# Tuning a nanobody against a hemerythrin-like protein

The starting design was a 114-residue nanobody modelled against a hemerythrin-like metal-binding protein from Eubacteriales, where it lay across a short loop and the neighbouring helices. All structures and binding outcomes described here are computational estimates, and none has been measured.

Target sequence: MFDFKFDWDESLNVGIPFIDEQHQELFSIGRKLEQEILTQCMNADEKYLLKLLCEIREYVTYHFYEEEKLIKELNPHLFEKHKNEHDQFIAWVNSINCGELLQNPQKKLKEIKEGLQKWVFEHILIEDRQVLLVGIESMI

Starting nanobody: QVQLVETGGGLVQPGGSLRLSCTASGFPVRLYIMTWYRQAPGKQRELVAVIERDPDRTNYTDSVRGRFTISRDNTKNMVYLQMNSLKPEDTAVYYCNVLLTDSWGQGTQVTVSS

A model of the two together, with the target as the first chain:
Amino acid sequence: MFDFKFDWDESLNVGIPFIDEQHQELFSIGRKLEQEILTQCMNADEKYLLKLLCEIREYVTYHFYEEEKLIKELNPHLFEKHKNEHDQFIAWVNSINCGELLQNPQKKLKEIKEGLQKWVFEHILIEDRQVLLVGIESMI
Amino acid sequence: QVQLVETGGGLVQPGGSLRLSCTASGFPVRLYIMTWYRQAPGKQRELVAVIERDPDRTNYTDSVRGRFTISRDNTKNMVYLQMNSLKPEDTAVYYCNVLLTDSWGQGTQVTVSS
Repeated sequence: MFDFKFDWDESLNVGIPFIDEQHQELFSIGRKLEQEILTQCMNADEKYLLKLLCEIREYVTYHFYEEEKLIKELNPHLFEKHKNEHDQFIAWVNSINCGELLQNPQKKLKEIKEGLQKWVFEHILIEDRQVLLVGIESMI
Repeated sequence: QVQLVETGGGLVQPGGSLRLSCTASGFPVRLYIMTWYRQAPGKQRELVAVIERDPDRTNYTDSVRGRFTISRDNTKNMVYLQMNSLKPEDTAVYYCNVLLTDSWGQGTQVTVSS
């Protein structure tokens, strides 16, 4: 099956504005990866590649921090499980070797895209939606 | 500009009914979970009703369950609160909002008094 495109669609909204905006930004970052891979990194110099990696690390960390605060408030029974999953993904993103990225950008960006794509489908679109919507019922 | 305008409040006798309307502009309500809150004098604002993007998924605080009905009309960009069997303790300013958003309109006053 042809894989995932980082194309945002309004049906992916959870219904919480700051979460939906952050999910959209994650898709935008994933789209940058797809575009560089499709152009075979033809115009991506070393400074751009490192900036892209930095953007991924910073935004994933920011998004997880914001989401964890909300999960702790709305569904505290699942907070530790979600935080542990977040910490594992952050550890993976931080383990990406900058030297390997600069030596073989096409290969390394594909690995990064595949990891981000897997995470987005398994965690952000499926698990986060379930945890946040169940937690909203408990607010009332 | 993002804006929520509440209307339909008024003075009503106990046992009466009112229908509140929330008109949204600057954003489509269909994308969001919508809420009604109320604030009685000297009290904290409290969540009253929630409607999810699926309009059949609604919930209510216990004190209004069975008496109040939240609904949405996504084509008109509006949210409603039908309030039946009103009691003096329902007296409050009522606000609509997007869930977990700290941007409030002026609200609409509901007064239930004999």

Residues are numbered sequentially along each chain, not by an antibody scheme. In the binder's CDR1, R30 formed a salt bridge with target E10, L31 rested against that glutamate, Y32 covered target G15 and P17, and I33 made a backbone hydrogen bond with G15. In CDR2, R53 hydrogen-bonded to the backbone of target E10 and N13, while E52 and R57 both lay near target E137, the arginine forming a salt bridge. Binder L47, V50 and N59 gathered around target I140. In CDR3, V98 met target P17, L99 met target I136 and M139, and L100 met target I16 and L70.

## Design 1: N59K and L99V

In the N59K and L99V mutant, predicted target binding was enhanced over the starting design. Binder K59 lay against target I140, as the asparagine had. The shorter valine at 99 kept target I136 but exchanged M139 for I16. Elsewhere, binder R53, T61 and L100 gained contacts with target G15, I140 and I136, respectively.

A smaller side chain may have let CDR3 settle closer, although the two mutations were not tested separately. Both were carried forward in what became the current lead.

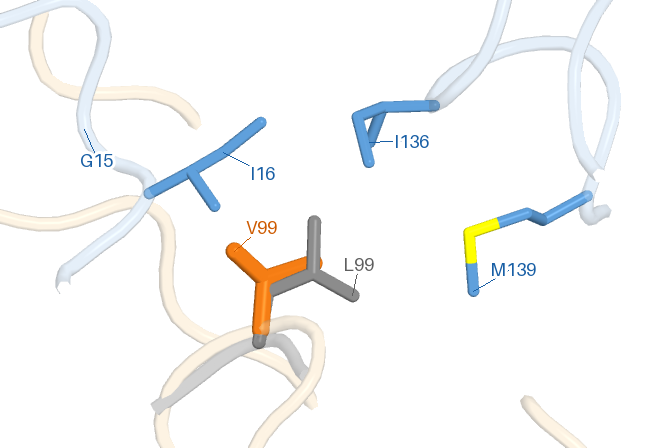
L99V beside target I16, I136 and M139, with the old side chain gray, the new one orange and target residues blue. Throughout, dashed lines are the polar contacts of just the one model drawn; only those that persist from model to model count as bonds in the text.

## Design 2: L31K, K59N and V99L

When L31K, K59N and V99L were tried, binding dropped steeply, per the model. In the current lead, binder L31 touched target E10, K59 touched target I140, and V99 touched target I16 and I136. The variant could not be placed reliably.

Two mutations were reversions, making this the starting design plus L31K. Since the start had a defined interface, the lysine probably did harm, even with a target glutamate nearby.

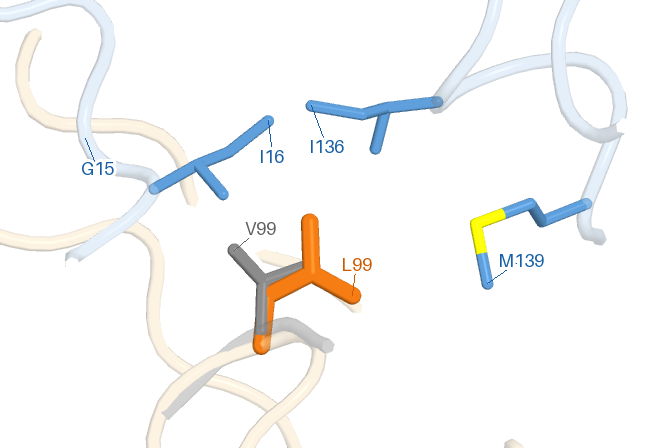
V99L with target G15, I16, I136 and M139.

## Design 3: L100G

L100G versus the current lead gave the lead a large advantage in predicted binding. Binder L100 had nestled among target I16, L70, I136 and M139, and without it no dependable binding arrangement emerged. Glycine has no side chain to cover such a nonpolar patch and also makes a loop more flexible, so either effect could have contributed.

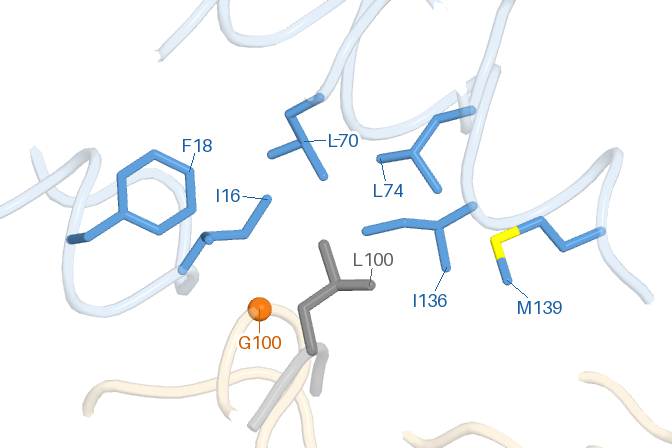
L100G amid target I16, L70, I136 and M139.

## Design 4: P28L, V50L and D56N

Computed binding placed P28L, V50L and D56N above the current lead. Binder V50 had only grazed target I136 and I140, whereas the longer leucine sat against I136. Binder K59 gained contact with target E137, and L100 lost target I16.

Positions 28 and 56 made no consistent target contact before or after. Better nonpolar filling at 50 is therefore the simplest explanation, though indirect effects of the other two cannot be excluded. All three mutations were kept.

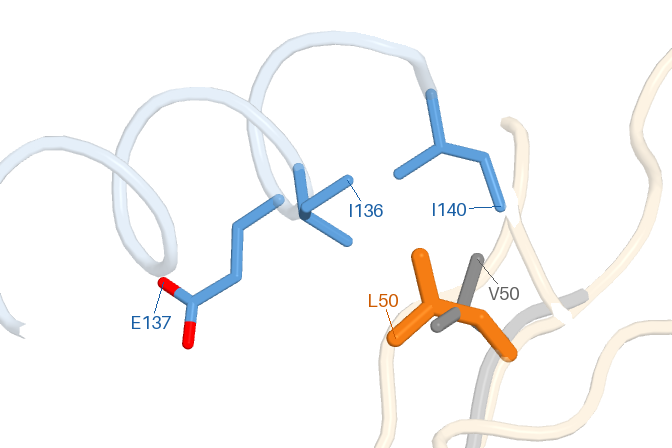
V50L near target I136, E137 and I140.

## Design 5: E52T

E52T, applied to this lead, yielded a binder predicted to be tighter. Binder E52 had pressed against target E137, bringing two negative charges together. The small, neutral threonine only brushed target L133 and E137. Around it, binder L50 gained target E137 and I140, and R57 gained target L133, while K59 lost target I140.

The gain probably came from relieving repulsion and letting neighbours pack, which illustrates how a residue can help by touching less. E52T joined the current lead.

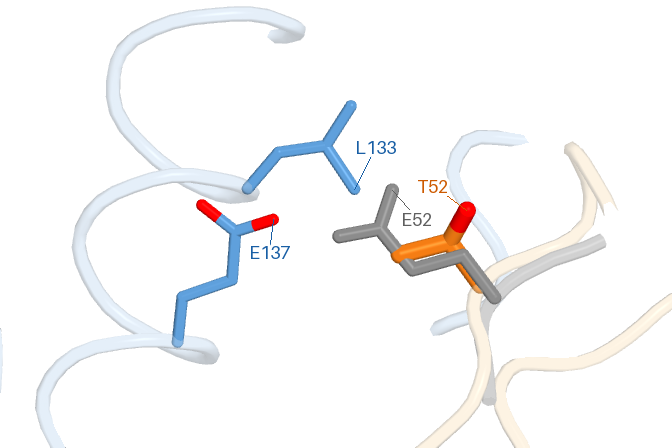
E52T facing target L133 and E137.

## Design 6: L100I

In the L100I mutant, predicted binding was greatly diminished. Binder L100 had contacted target L70, I136 and M139, but the isoleucine variant found no convincing position on the target. The two residues are equal in size and similarly nonpolar, yet isoleucine branches closer to the backbone. This site thus appeared sensitive to shape, and leucine stayed.

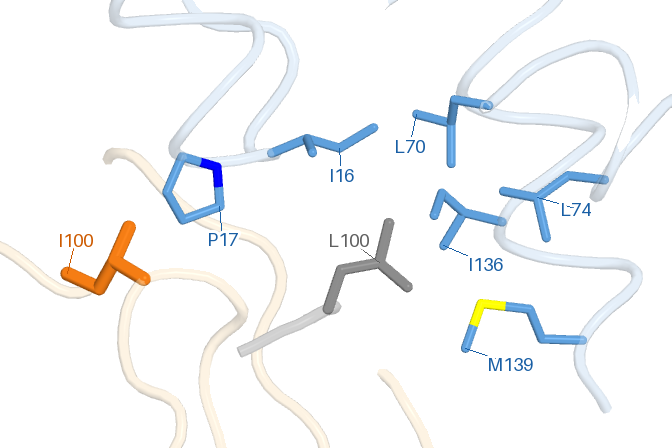
L100I, laid onto the earlier design's pose, with target L70, I136 and M139.

## Design 7: Y32N, L50W and T101S

With Y32N, L50W and T101S, modelled binding fell sharply. In the current lead, binder Y32 covered target G15 and P17, L50 lay against target I136, E137 and I140, and T101 skimmed target P17. The variant's placement was too uncertain to interpret. Losing the aromatic ring at 32 or crowding position 50 with tryptophan could each have been costly, but neither was isolated.

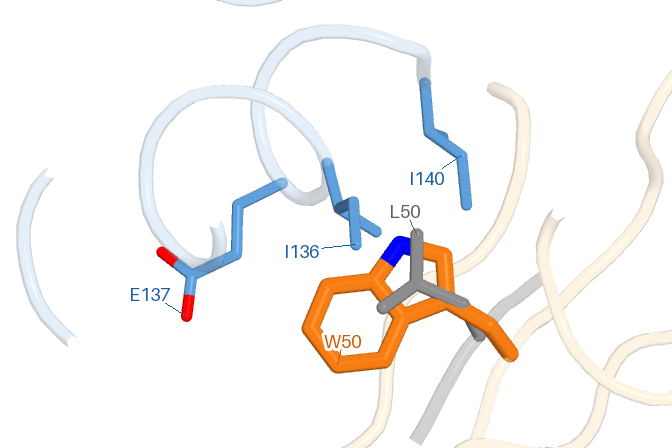
L50W beside target I136, E137 and I140.

## Design 8: I33G

Between I33G and the current lead, predicted binding strongly favored the lead. Glycine preserved the backbone hydrogen bond to target G15 but lost the isoleucine's packing against G15 and I136. Binder L50 also lost target E137 and I140, and R57 lost its packing against E137.

New contacts from binder T52 to target L133 and from L100 to target I16 did not compensate. The hydrogen bond apparently needed a side chain's support.

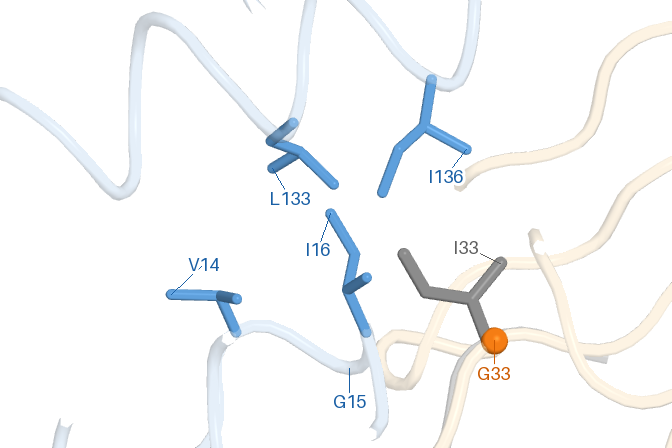
I33G with target V14, G15, I16 and I136.

## Design 9: L100G

Modelling placed L100G, now made in the updated lead, far below that lead. The leucine's contacts with target L70, I136 and M139 gave way to a glancing touch on target F18, and the nanobody shifted.

Binder Y37 gained a hydrogen bond to target E73, while I33 and K59 picked up target I16 and I136, respectively. However, binder R30 and L31 lost their links to target E10 and N13. L100 therefore seemed to help position the whole binder.

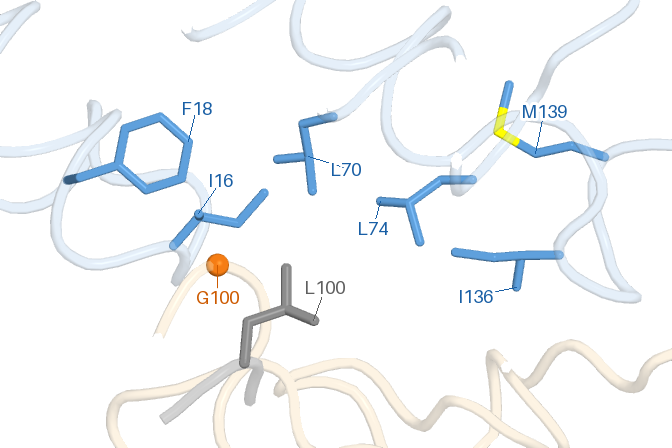
L100G among target F18, L70, I136 and M139.

## Design 10: R57H, V99L and L100I

Applying R57H, V99L and L100I yielded a much looser predicted binder, with no trustworthy pose. Binder R57 had formed a salt bridge with target E137, which the shorter, mostly neutral histidine would be unlikely to retain. Binder V99 and L100 had shared target I136 and M139. Because L100I alone had been very damaging, this design revealed little about its companions.

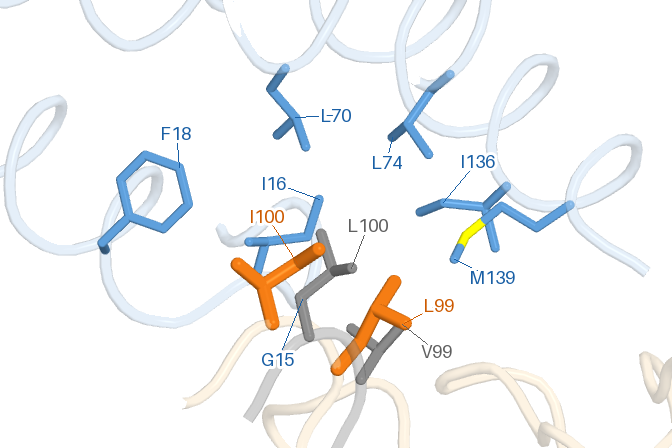
V99L and L100I with target I16, L70, I136 and M139.

## Design 11: R57K

The R57K mutant showed diminished predicted binding. Lysine kept the salt bridge with target E137 but lost the arginine's packing against target L133 and E137. Binder L50 also lost E137, while K59 regained target I140. Charge alone seemed insufficient, perhaps because arginine's broad, flat guanidinium group supplies packing surface that lysine lacks. Arginine was retained.

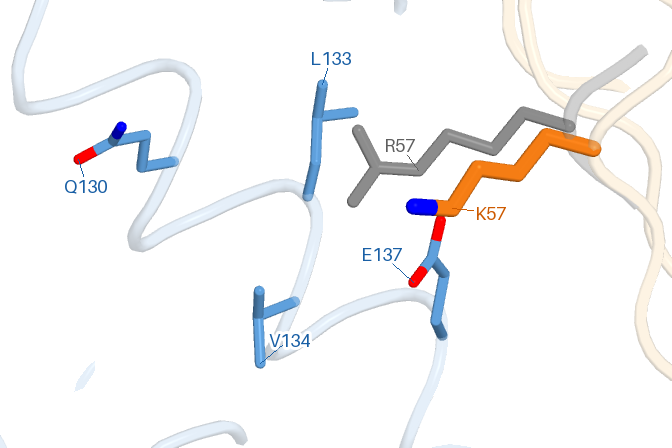
R57K near target Q130, L133, V134 and E137.

## Design 12: L31M and R53Y

L31M and R53Y were tried together, and binding dropped markedly in the model. Binder L31 had rested on target E10 and made a backbone hydrogen bond to target N13, whereas methionine made only faint contacts. Binder R53 had hydrogen-bonded to the backbone of E10 and N13. Tyrosine instead lay against target V14, R129 and L133 and hydrogen-bonded to R129. Binder V99 lost target M139.

Removing a positive charge near R129 might look attractive, but the weakened hold on the target loop probably outweighed any benefit.

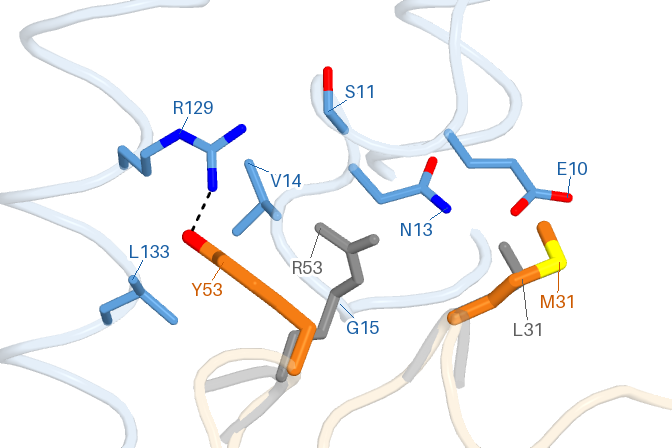
R53Y and L31M with target E10, N13, V14, R129 and L133.

## Design 13: Y32K and T52K

Against Y32K and T52K, the current lead held a wide advantage in computed binding. Binder Y32 had covered target G15 and P17, and T52 had lightly touched target L133 and E137. The variant gave no reliable complex. Lysine at 52 could in principle pair with E137, but it may have been too long, or the loss of tyrosine's flat face against proline may have dominated.

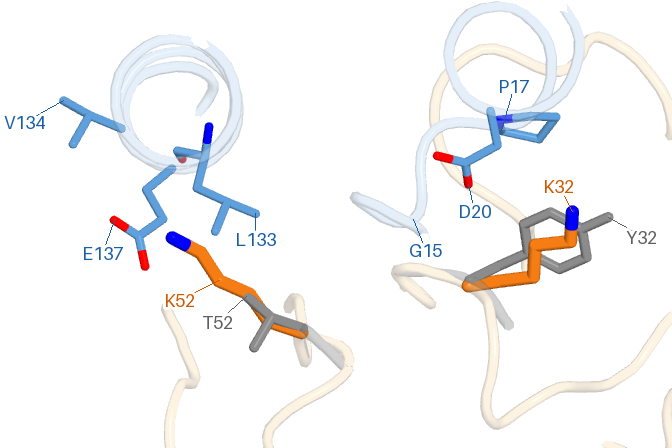
Y32K and T52K, superimposed on the earlier design's pose, with target G15, P17, L133 and E137.

## Design 14: Y32K and I33L

Prediction ranked Y32K with I33L far below the current lead. The original pair had together contacted target G15, P17 and I136, and their replacements could not be located with confidence. Y32K had now appeared in two poorly ranked designs, which cast suspicion on it, although altered branching at 33 might also have mattered.

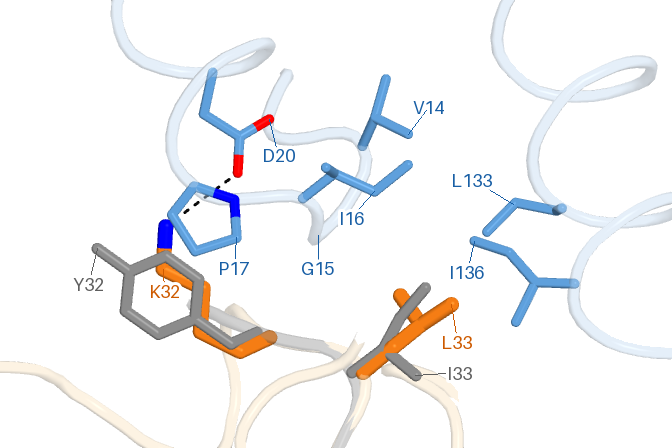
I33L and Y32K beside target G15, P17 and I136.

## Design 15: L50K

L50K, applied to the current lead, yielded a binder expected to be far weaker. Leucine had contacted target I136, E137 and I140, while the lysine variant had no well-defined binding mode. Although E137 offered an opposite charge, placing a charged group between two isoleucines would probably cost more in lost hydration than a salt bridge could repay.

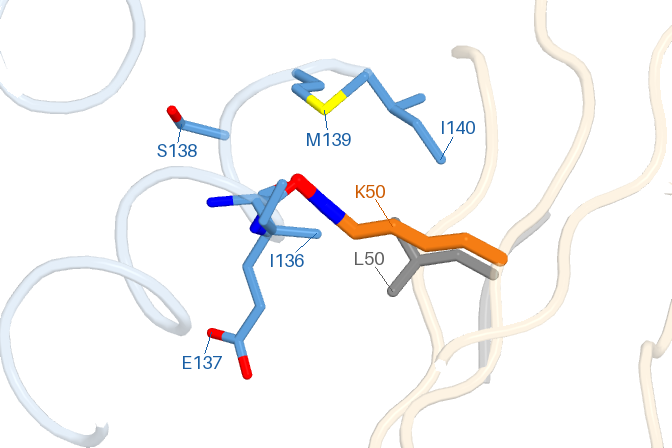
L50K near target I136, E137 and I140.

## Design 16: R53S, L100K and T101L

In the mutant carrying R53S, L100K and T101L, predicted binding was severely diminished, and the docking was uncertain. Serine was probably too short to reproduce binder R53's hydrogen bonds to target E10 and N13. Lysine introduced charge where L100 had met target L70, I136 and M139. Binder T101 had only a marginal contact with target P17, but blame could not be divided among the three.

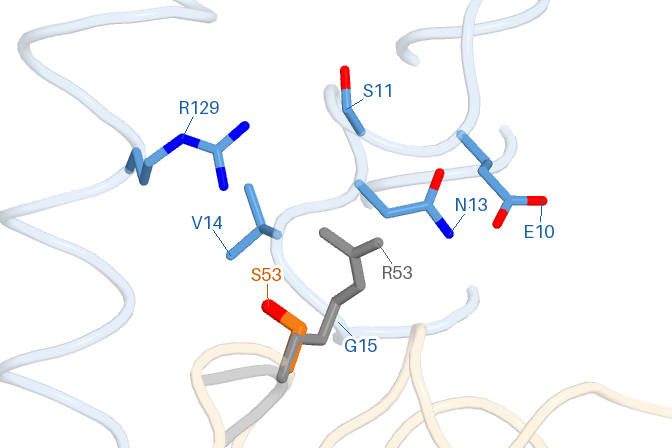
R53S, overlaid on the earlier design's pose, with target E10, N13, G15 and R129.

## Design 17: R30S, R57Y and L100W

When R30S, R57Y and L100W were tried, binding fell heavily, according to the model, and no credible pose remained. The mutations removed the arginines that had formed salt bridges with target E10 and E137, and put a bulky ring where leucine had fitted against target L70, I136 and M139. Lost charge pairing and crowding were both plausible causes.

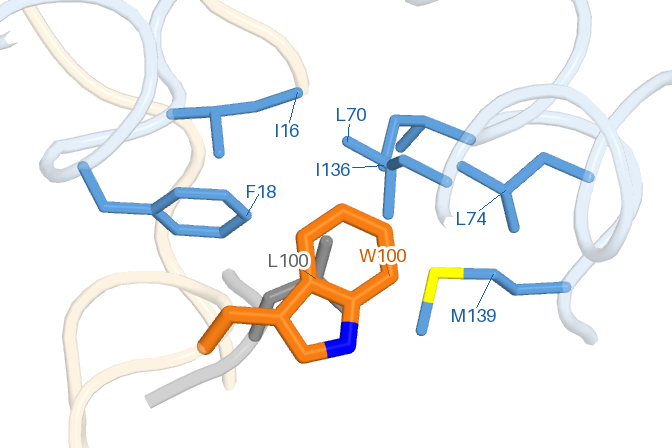
L100W amid target I16, L70, I136 and M139.

## Design 18: R57V, V99M and L100I

Comparing R57V, V99M and L100I with the current lead gave the lead a large predicted advantage. The new contacts could not be established. Valine could not replace binder R57's salt bridge to target E137, and methionine lengthened a side chain already touching target I16, I136 and M139. L100I by itself could again have accounted for the result.

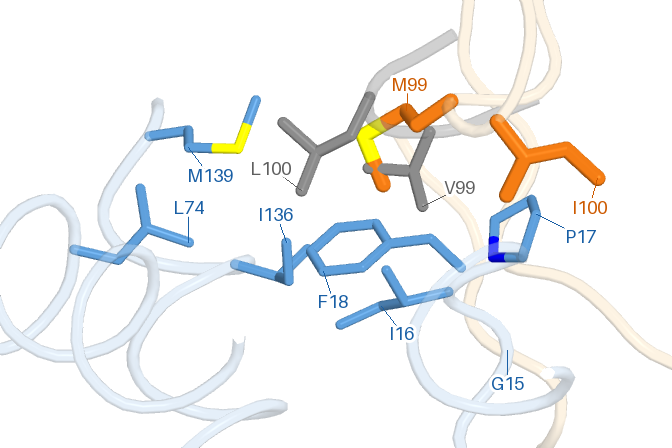
V99M and L100I, laid onto the earlier design's pose, with target I16, I136 and M139.

## The final design

Design 5 was the best overall, with predicted binding far better than the start. It carried P28L, V50L, E52T, D56N, N59K and L99V, and its interface was modelled with confidence.

Final sequence: QVQLVETGGGLVQPGGSLRLSCTASGFLVRLYIMTWYRQAPGKQRELVALITRDPNRTKYTDSVRGRFTISRDNTKNMVYLQMNSLKPEDTAVYYCNVVLTDSWGQGTQVTVSS

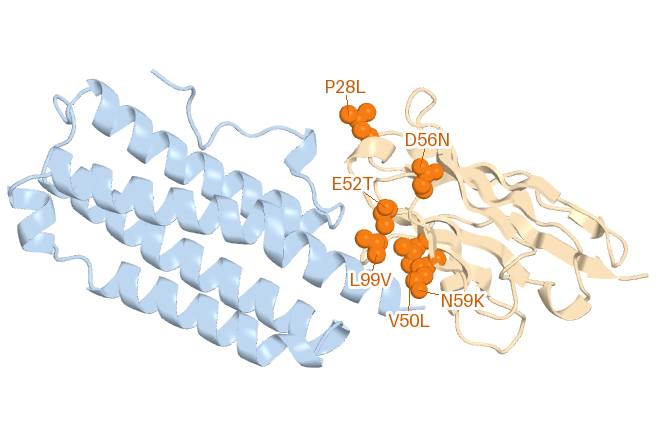
The whole final complex, with the target pale blue, the binder pale orange and side chains that differ from the start as orange spheres.

## What this target wants from a binder

The predictions favor closely fitted aliphatic side chains over the target's nonpolar surface of I16, L70, I136, M139 and I140. Single mutations support leucine at binder positions 100 and 50 and isoleucine at 33. Valine at 99 also appears suitable, though it was tested only in combination.

Along the target stretch from E10 to P17, the favored design keeps binder R30 for a salt bridge, L31, I33 and R53 for hydrogen bonds, and an aromatic Y32 over the proline. Except for I33, the evidence here comes from combined mutations. Near target E137, the predictions prefer arginine at binder position 57, which supplies both charge and packing, and a small neutral residue at 52.

They argue against a negative charge at binder position 52, lysine at 50, glycine at 33 or 100, and even the seemingly conservative mutations L100I and R57K.